User: What is the target, and where does the binder sit on it?

Target sequence: MTKTTASPSRKRRAMPKQDRRIQLIKATISCIANKGLSNITMADITTEAGLSLGIVNLHFQSKNNLLVETLRFVVDEYNEGQAKILKKRSTKTTQEILEDHLAFDFSAKVCQKDKLAVWFGFWGEAKSRPTYQKICAESDSATESSISTLFQEIIEEGNYQGPDADTVTKGYTAIVEGLWLDLLITPAAFNRKNAKRVARAYLAAMFPQHIDL

Starting minibinder, 69 residues: MTDEELYDQLSEDELNAFFKALDRAYKSGDSSELKNSPSPAIRAVFAILEARYGLTELYERQNGLFPDR

Structure prediction before any mutation:
Amino acid sequence: MTKTTASPSRKRRAMPKQDRRIQLIKATISCIANKGLSNITMADITTEAGLSLGIVNLHFQSKNNLLVETLRFVVDEYNEGQAKILKKRSTKTTQEILEDHLAFDFSAKVCQKDKLAVWFGFWGEAKSRPTYQKICAESDSATESSISTLFQEIIEEGNYQGPDADTVTKGYTAIVEGLWLDLLITPAAFNRKNAKRVARAYLAAMFPQHIDL
Amino acid sequence: MTDEELYDQLSEDELNAFFKALDRAYKSGDSSELKNSPSPAIRAVFAILEARYGLTELYERQNGLFPDR
Repeated sequence: MTKTTASPSRKRRAMPKQDRRIQLIKATISCIANKGLSNITMADITTEAGLSLGIVNLHFQSKNNLLVETLRFVVDEYNEGQAKILKKRSTKTTQEILEDHLAFDFSAKVCQKDKLAVWFGFWGEAKSRPTYQKICAESDSATESSISTLFQEIIEEGNYQGPDADTVTKGYTAIVEGLWLDLLITPAAFNRKNAKRVARAYLAAMFPQHIDL
Repeated sequence: MTDEELYDQLSEDELNAFFKALDRAYKSGDSSELKNSPSPAIRAVFAILEARYGLTELYERQNGLFPDR
């Protein structure tokens, strides 16, 4: 009996436990997008995942815990993607980082409609759910702090006399989130290219030496 | 053509459908839903990305399972 070895670049896939956690999280994202956060059942999730209730209980112990971990997954994915872009500031100009961040905010990974549905579903529940509120608030604080630092650098480089970094951060964040909502709910004529153009126009108005139309 | 430029060829509904079908293909090991999609854009984008990465790596890149490089 001869067993082929794993390839040099990949010894194994992620552990079976991690793979099944992601399968359950992806099924939950789809269920939230199709049925709404408050209407989904554990049966909906297990059917979508093609996994047993026993598997769900092994990994997450409850529906509430699965929902919390689903929110953390989407939040962590965004935060990790943003952090990777901003970390390259050591080797890229502020202009290049600004372009990369704009592209990331409207990338295929960020703007899948099912993921947007998760963001808006949890934001809508945050007031009544302290755990959701905490996760969302922690994510928002870290995200805004990081991009505000970039905007402060840009303002100093260009000697801009307009709004301060915190004001531009709030404006940019609000515009991006509004555009994400538009992508989620608007007819097919509105798309990521349209949305990105709107956000780009705001940045070009604020920082015309760093980004053009 | 970068991966992002390929995804830009998909409408927003096609993009969402692409990633849902990718999840199903990974779970089953069967990519026929993507290969036989009624969307010519999805078929074309999948053919290129499958040739670049294969089904397993393509899925893993989208889900943070692939080592960062």

Model: The target is a TetR family transcriptional regulator C-terminal domain-containing protein from Cellvibrionales. The site spans helices and loops and is rich in charged residues, including the target's Lys26, Lys113, Asp114 and Arg192, with a packing surface around Ala108. The starting binder meets it mainly through helices 1 and 2. All structures and outcomes here are computed, by comparing predicted interfaces, rather than measured.

User: After the binder substitution Lys27Tyr, does it attach better than before?

Model: Yes, it is predicted to attach better. In helix 2, Lys27 rests against the target's Gln23. Tyrosine keeps that contact, hydrogen bonds to the Gln23 backbone and reaches the target's Met15, probably because a ring offers more packing surface. The binder shifts, and its Tyr7 loses a backbone hydrogen bond to the target's Arg192. This variant becomes the working design.

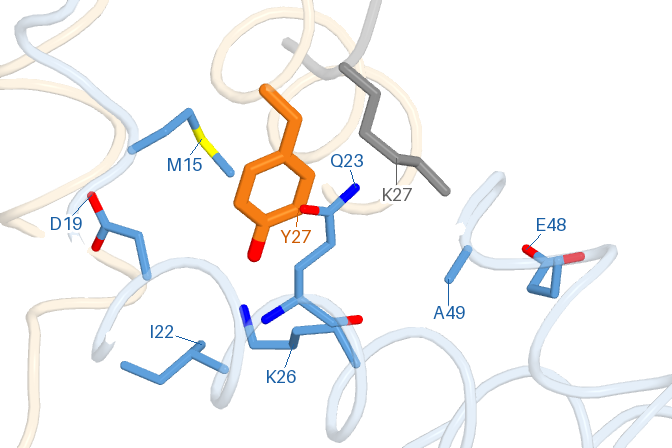
Lys27Tyr is shown with the old side chain in gray, the new one in orange, and target residues including Met15, Gln23 and Lys26 in blue. In every panel, a dashed line is a polar contact in that particular model; only those that persist from model to model count as bonds in the text.

User: Is binding worse or better with Glu4Thr?

Model: Worse, in the prediction. Glu4, in helix 1, lies against the target's Ser107, hydrogen bonds to its Ala108 backbone and forms a salt bridge with its Arg192. Threonine makes no lasting contact, and the binder moves. It seems to lack both the reach and the charge, so Glu4 stays.

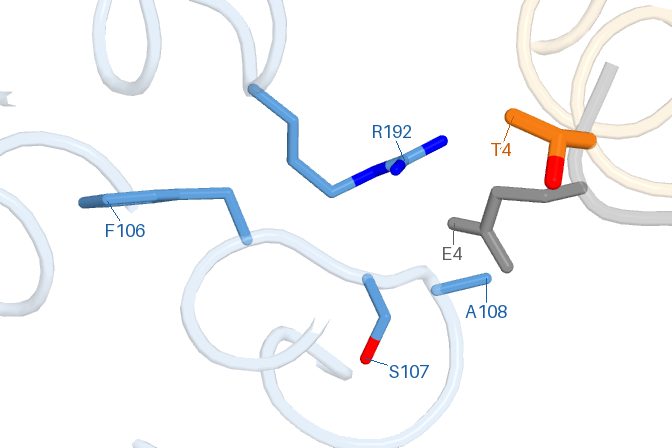
Glu4Thr is shown beside the target's Ser107, Ala108 and Arg192.

User: Predict the effect of Glu12Met on complex formation.

Model: Complex formation is predicted to be favoured. This helix 2 position gives up a salt bridge and hydrogen bond with the target's Arg192, plus contact with Asn191. Methionine still leans on Arg192 and adds the target's Lys113 and Leu183. A flexible nonpolar chain plausibly suits the leucine and the hydrocarbon stems of the basic residues. The binder's Tyr7 also regains its backbone bond, and Asp8 meets the target's Lys193. Met12 joins the working design.

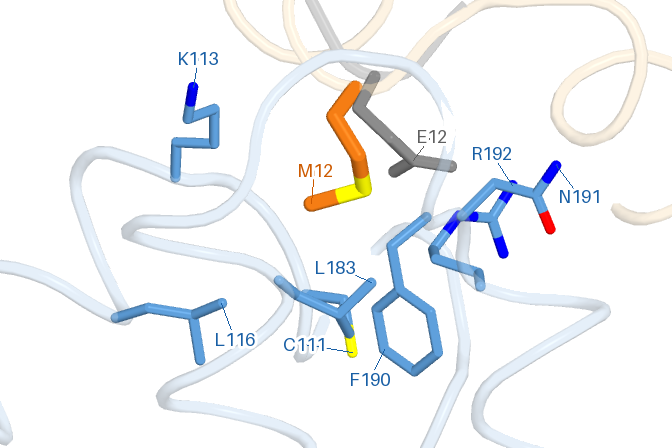
Glu12Met is shown among the target's Lys113, Leu183 and Arg192.

User: Does Leu15Met improve binding?

Model: No, it is predicted to be roughly neutral. Leucine in helix 2 already fits against the target's Ala108 and Arg192. Methionine also reaches the target's Gln112, but apparently does much the same nonpolar job. The working design is unchanged.

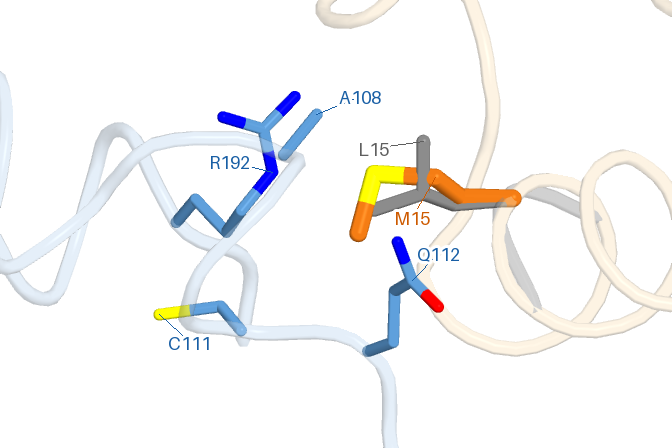
Leu15Met is shown with the target's Ala108, Gln112 and Arg192.

User: Does Thr56Glu weaken binding?

Model: No, predicted binding looks unaffected. Threonine in helix 5 only grazes the target's Arg12, and glutamate only grazes its Arg13, forming no salt bridge. The binder's Tyr26 loses a hydrogen bond to the target's Asp19 at no evident cost. The substitution is not kept.

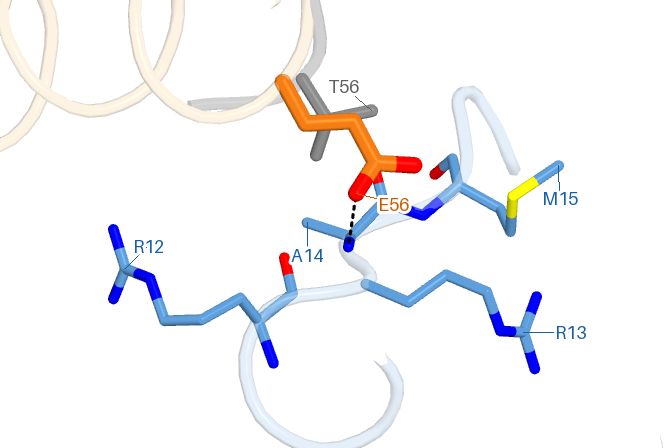
Thr56Glu is shown near the target's Arg12 and Arg13.

User: How does Met12Glu + Tyr26Phe + Tyr27Pro + Arg69Asp affect the thermodynamic favourability of binding?

Model: It is predicted to fall sharply. The binder can no longer be placed reliably, so its new contacts are unknown. The variant removes the Met12 and Tyr27 side chains that lie against the target, along with the Tyr26 hydroxyl, while loop residue Arg69 has no stable contact to lose. Proline may also distort helix 2, but no single substitution can be blamed. None is kept.

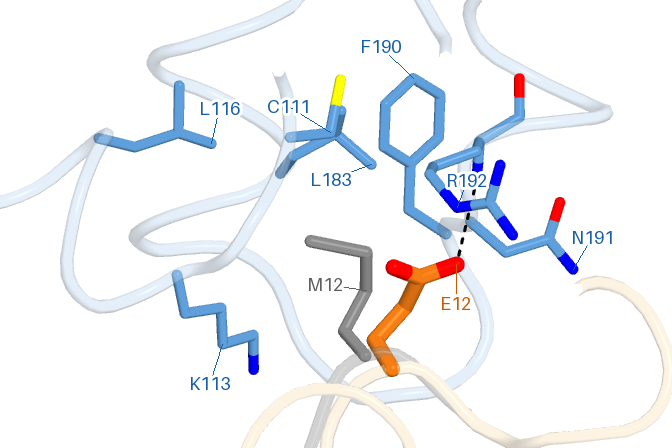
Met12Glu is shown with the target's Lys113, Leu183 and Arg192.

User: After Gln62Ile, does the binder attach better?

Model: No, it is expected to attach less well. Gln62, in helix 5, brushes the target's Glu77, Lys109 and Lys115, whereas isoleucine brushes only Lys109. A branched, wholly nonpolar side chain may suit these charged surroundings poorly, though such faint contacts explain little. The working design stands.

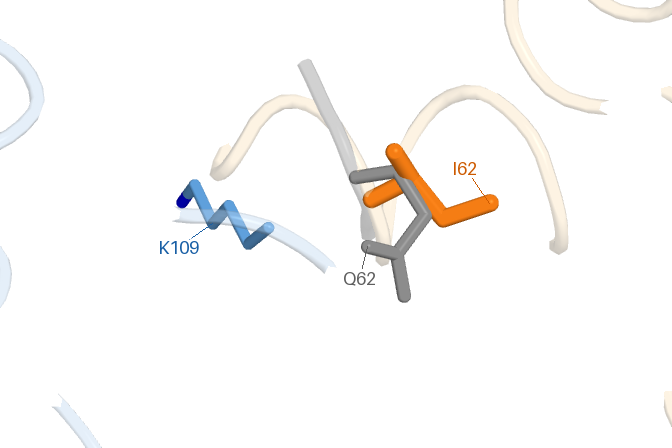
Gln62Ile is shown next to the target's Lys109.

User: Is binding worse or better with Tyr7Leu + Met12Glu + Tyr26Phe + Gln62Phe?

Model: Far worse, by prediction. Leu7 still touches the target's Ala108 but lacks the backbone bond to its Arg192. Glu12 recovers the salt bridge to that arginine while losing the target's Lys113. Phe26 has no hydroxyl to offer the target's Asp19, and Phe62 merely skims its Lys109 and Gln112. A new hydrogen bond from the binder's Tyr59 to the target's Lys26 does not compensate. Undoing the helpful Met12 probably contributes, but the effects cannot be separated. The variant is dropped.

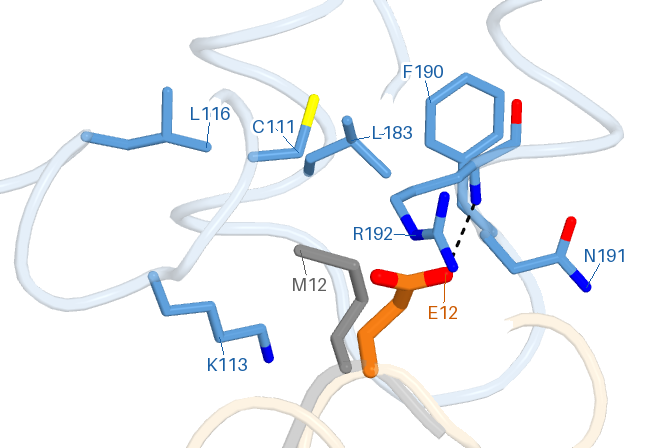
Met12Glu is shown beside the target's Leu183, Asn191 and Arg192.

User: What is predicted for complex formation with Leu15Met + Asn63Gln?

Model: It is predicted to be unaffected. The binder's Met15 adds contact with the target's Cys111 and Gln112. In helix 5, Gln63 keeps asparagine's hydrogen bond to the target's Lys26 but not its packing there. The binder shifts, and Asp8 parts from the target's Lys193. Gains and losses may cancel, and neither substitution is adopted from this variant.

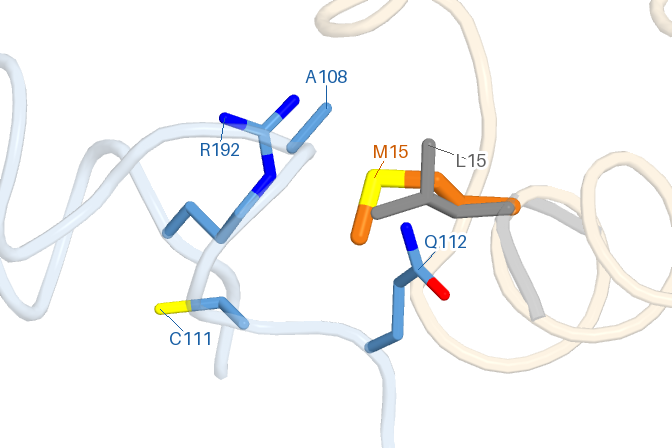
Leu15Met is shown among the target's Ala108, Cys111, Gln112 and Arg192.

User: Does Leu15Met + Gln62Tyr + Asn63Gln + Asp68Arg improve binding?

Model: Yes, modelled binding improves. The binder's Met15 again reaches the target's Gln112, while Tyr62 makes only glancing contacts. Gln63 now hydrogen bonds to Gln112 and holds the target's Lys26 through its own backbone. In the loop, Arg68 forfeits aspartate's salt bridge to the target's Lys84.

Elsewhere, the binder's Tyr59 and the backbone of its Arg61 gain hydrogen bonds to the target's Lys26 and Lys109 respectively, while the binder's Tyr7 and Tyr26 lose theirs. Since Leu15Met + Asn63Gln alone is neutral, the gain seems to need Tyr62, Arg68 or both, perhaps by seating helix 5 better. All four enter the working design.

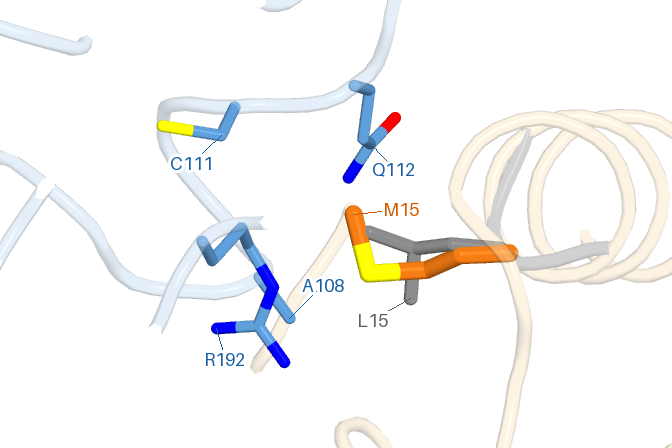
Leu15Met is shown facing the target's Ala108, Gln112 and Arg192.

User: Does Asn16His weaken binding?

Model: Yes, it is predicted to. Asn16, in helix 2, nestles against the target's Lys113 and Asp114, hydrogen bonding to their backbones and to the Asp114 side chain. Histidine retains only the side-chain bond. The small amide, both donor and acceptor, probably fits this backbone as a ring cannot. Gains elsewhere, including a salt bridge from the binder's Lys20 to the target's Glu48, fall short, so Asn16 stays.

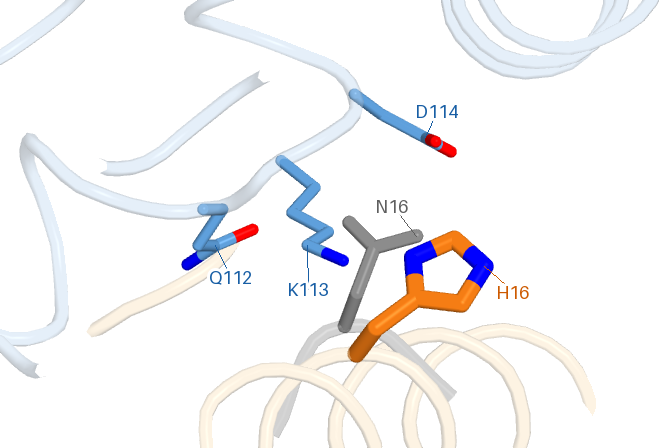
Asn16His is shown with the target's Gln112, Lys113 and Asp114.

User: How is the favourability of binding affected by Tyr7Phe + Tyr59Glu?

Model: It is predicted to go up. In helix 1, Phe7 covers the target's Ala108 just as tyrosine does. In helix 5, Glu59 replaces a hydrogen bond to the target's Lys26 with a salt bridge. The binder's Tyr27 also settles against that lysine, while Tyr62 gains packing with the target's Lys109 and a backbone hydrogen bond to its Lys115. The charge pairing is a plausible cause, although neither substitution is tested alone. Both are carried forward.

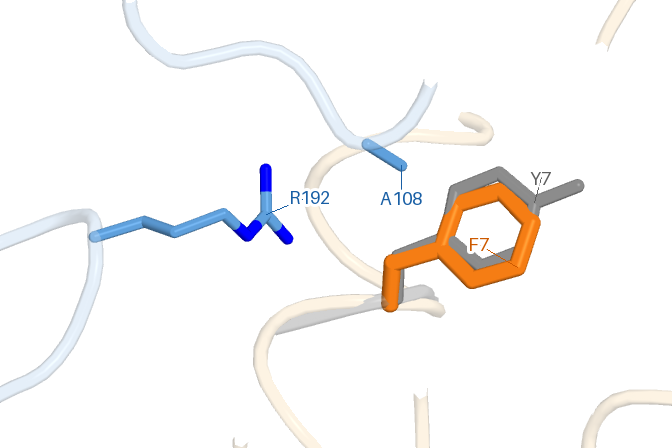
Tyr7Phe is shown beside the target's Ala108 and Arg192.

User: Does the binder attach better after Gln63Glu?

Model: No, it is predicted to attach less well. Glutamate keeps the same hydrogen bonds to the target's Lys26 and Gln112, so its own contacts do not explain the drop. The binder's Tyr27 loses its packing against that lysine, while Leu65 picks up the target's Ile22. A negative charge near the target's Glu77 may be unwelcome. Gln63 remains.

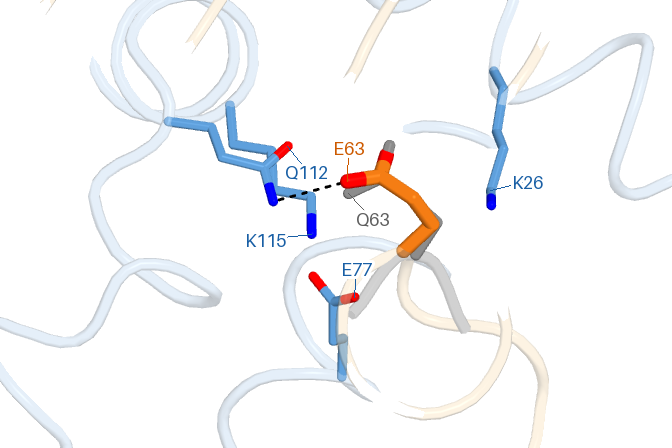
Gln63Glu is shown among the target's Lys26, Glu77, Gln112 and Lys115.

User: Is binding worse or better with Asp13Gln + Met15Gly + Lys20Tyr + Arg68Tyr?

Model: Much worse, as modelled, with no trustworthy arrangement of the complex. In the working design, Asp13 pairs with the target's Lys113, and Lys20 bonds to the target's Asp114 and Ser30. The variant removes both charges, and glycine strips away the packing at position 15 and may loosen helix 2. Arg68 has no persistent contact to lose. The damage may well be shared, and the variant is set aside.

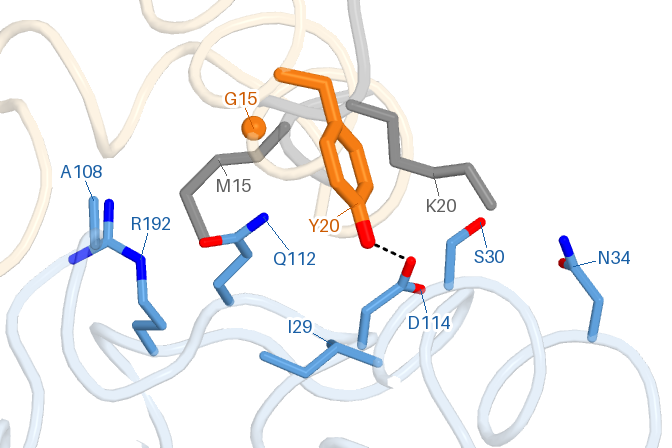
Lys20Tyr and Met15Gly are shown with the target's Ser30, Ala108, Asp114 and Arg192.

User: Predict the effect of Glu4Thr + Asp8Gln + Gly64Glu + Arg68Tyr on complex formation.

Model: It is predicted to be strongly disfavoured, and the binder's position again becomes uncertain. Glu4 and Asp8 both form salt bridges with the target's Arg192, and both lose their charge. Loop residue Gly64, whose backbone bonds to the target's Lys26, may need a shape that glutamate adopts poorly. Glu4Thr is harmful alone and probably contributes, but the share of the others is unknown. None is kept.

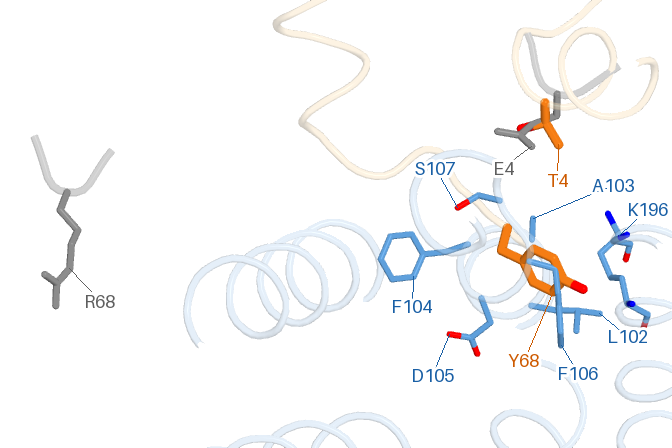
Arg68Tyr and Glu4Thr are shown with the variant laid onto the earlier design's pose, alongside the target's Phe106, Ser107, Arg192 and Lys196.

User: Does Tyr26Phe improve binding?

Model: No, the prediction is roughly neutral. In helix 2, Tyr26 now rests on the target's Met15, whereas phenylalanine finds no consistent partner. The binder's Gln63 gains a hydrogen bond to the target's Lys115. Either that offsets the loss or the tyrosine contributes little. Tyr26 stays.

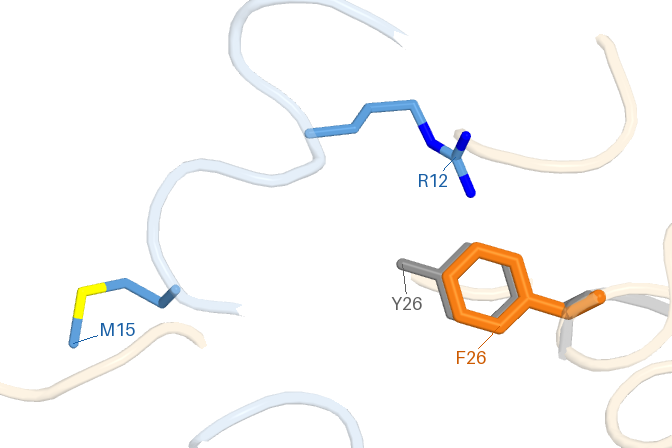
Tyr26Phe is shown near the target's Arg12 and Met15.

User: Which design is best overall?

Model: It is the working design carrying Tyr7Phe + Glu12Met + Leu15Met + Lys27Tyr + Tyr59Glu + Gln62Tyr + Asn63Gln + Asp68Arg. It is predicted to bind far better than the start, and its interface is modelled with confidence.

Final sequence: MTDEELFDQLSMDEMNAFFKALDRAYYSGDSSELKNSPSPAIRAVFAILEARYGLTELEERYQGLFPRR

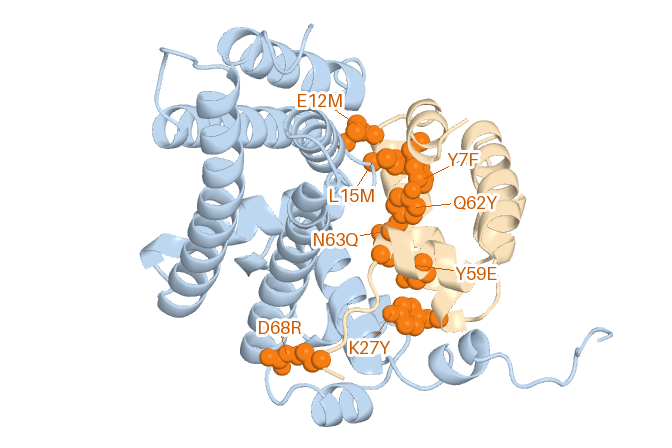
The whole final complex is shown with the target in pale blue, the binder in pale orange and the side chains that differ from the start as orange spheres.

User: What does this target want from a binder?

Model: The predictions favour matched charges around close packing. Acidic binder residues at 4 and 8 meet the target's Arg192, one at 13 meets its Lys113, and those at 23 and 59 meet its Lys26. The binder's Lys20 and Arg24 answer the target's Asp114 and Glu48.

Charge is not preferred everywhere. Methionine at 12, beside the target's Leu183, outperforms a salt-bridging glutamate, and tyrosine at 27 outperforms lysine. Nonpolar side chains at 7, 15 and 19 cover the target's Ala108, joined by Tyr62. Neutral amides are favoured at 16, against the backbone of the target's Lys113 and Asp114, and at 63, beside its Gln112.

The predictions tolerate leucine or methionine at 15, tyrosine or phenylalanine at 26, and threonine or glutamate at 56. They argue against threonine at 4, histidine at 16, isoleucine at 62 and glutamate at 63, and against combinations that strip several established contacts, including those that put proline or glycine into helix 2.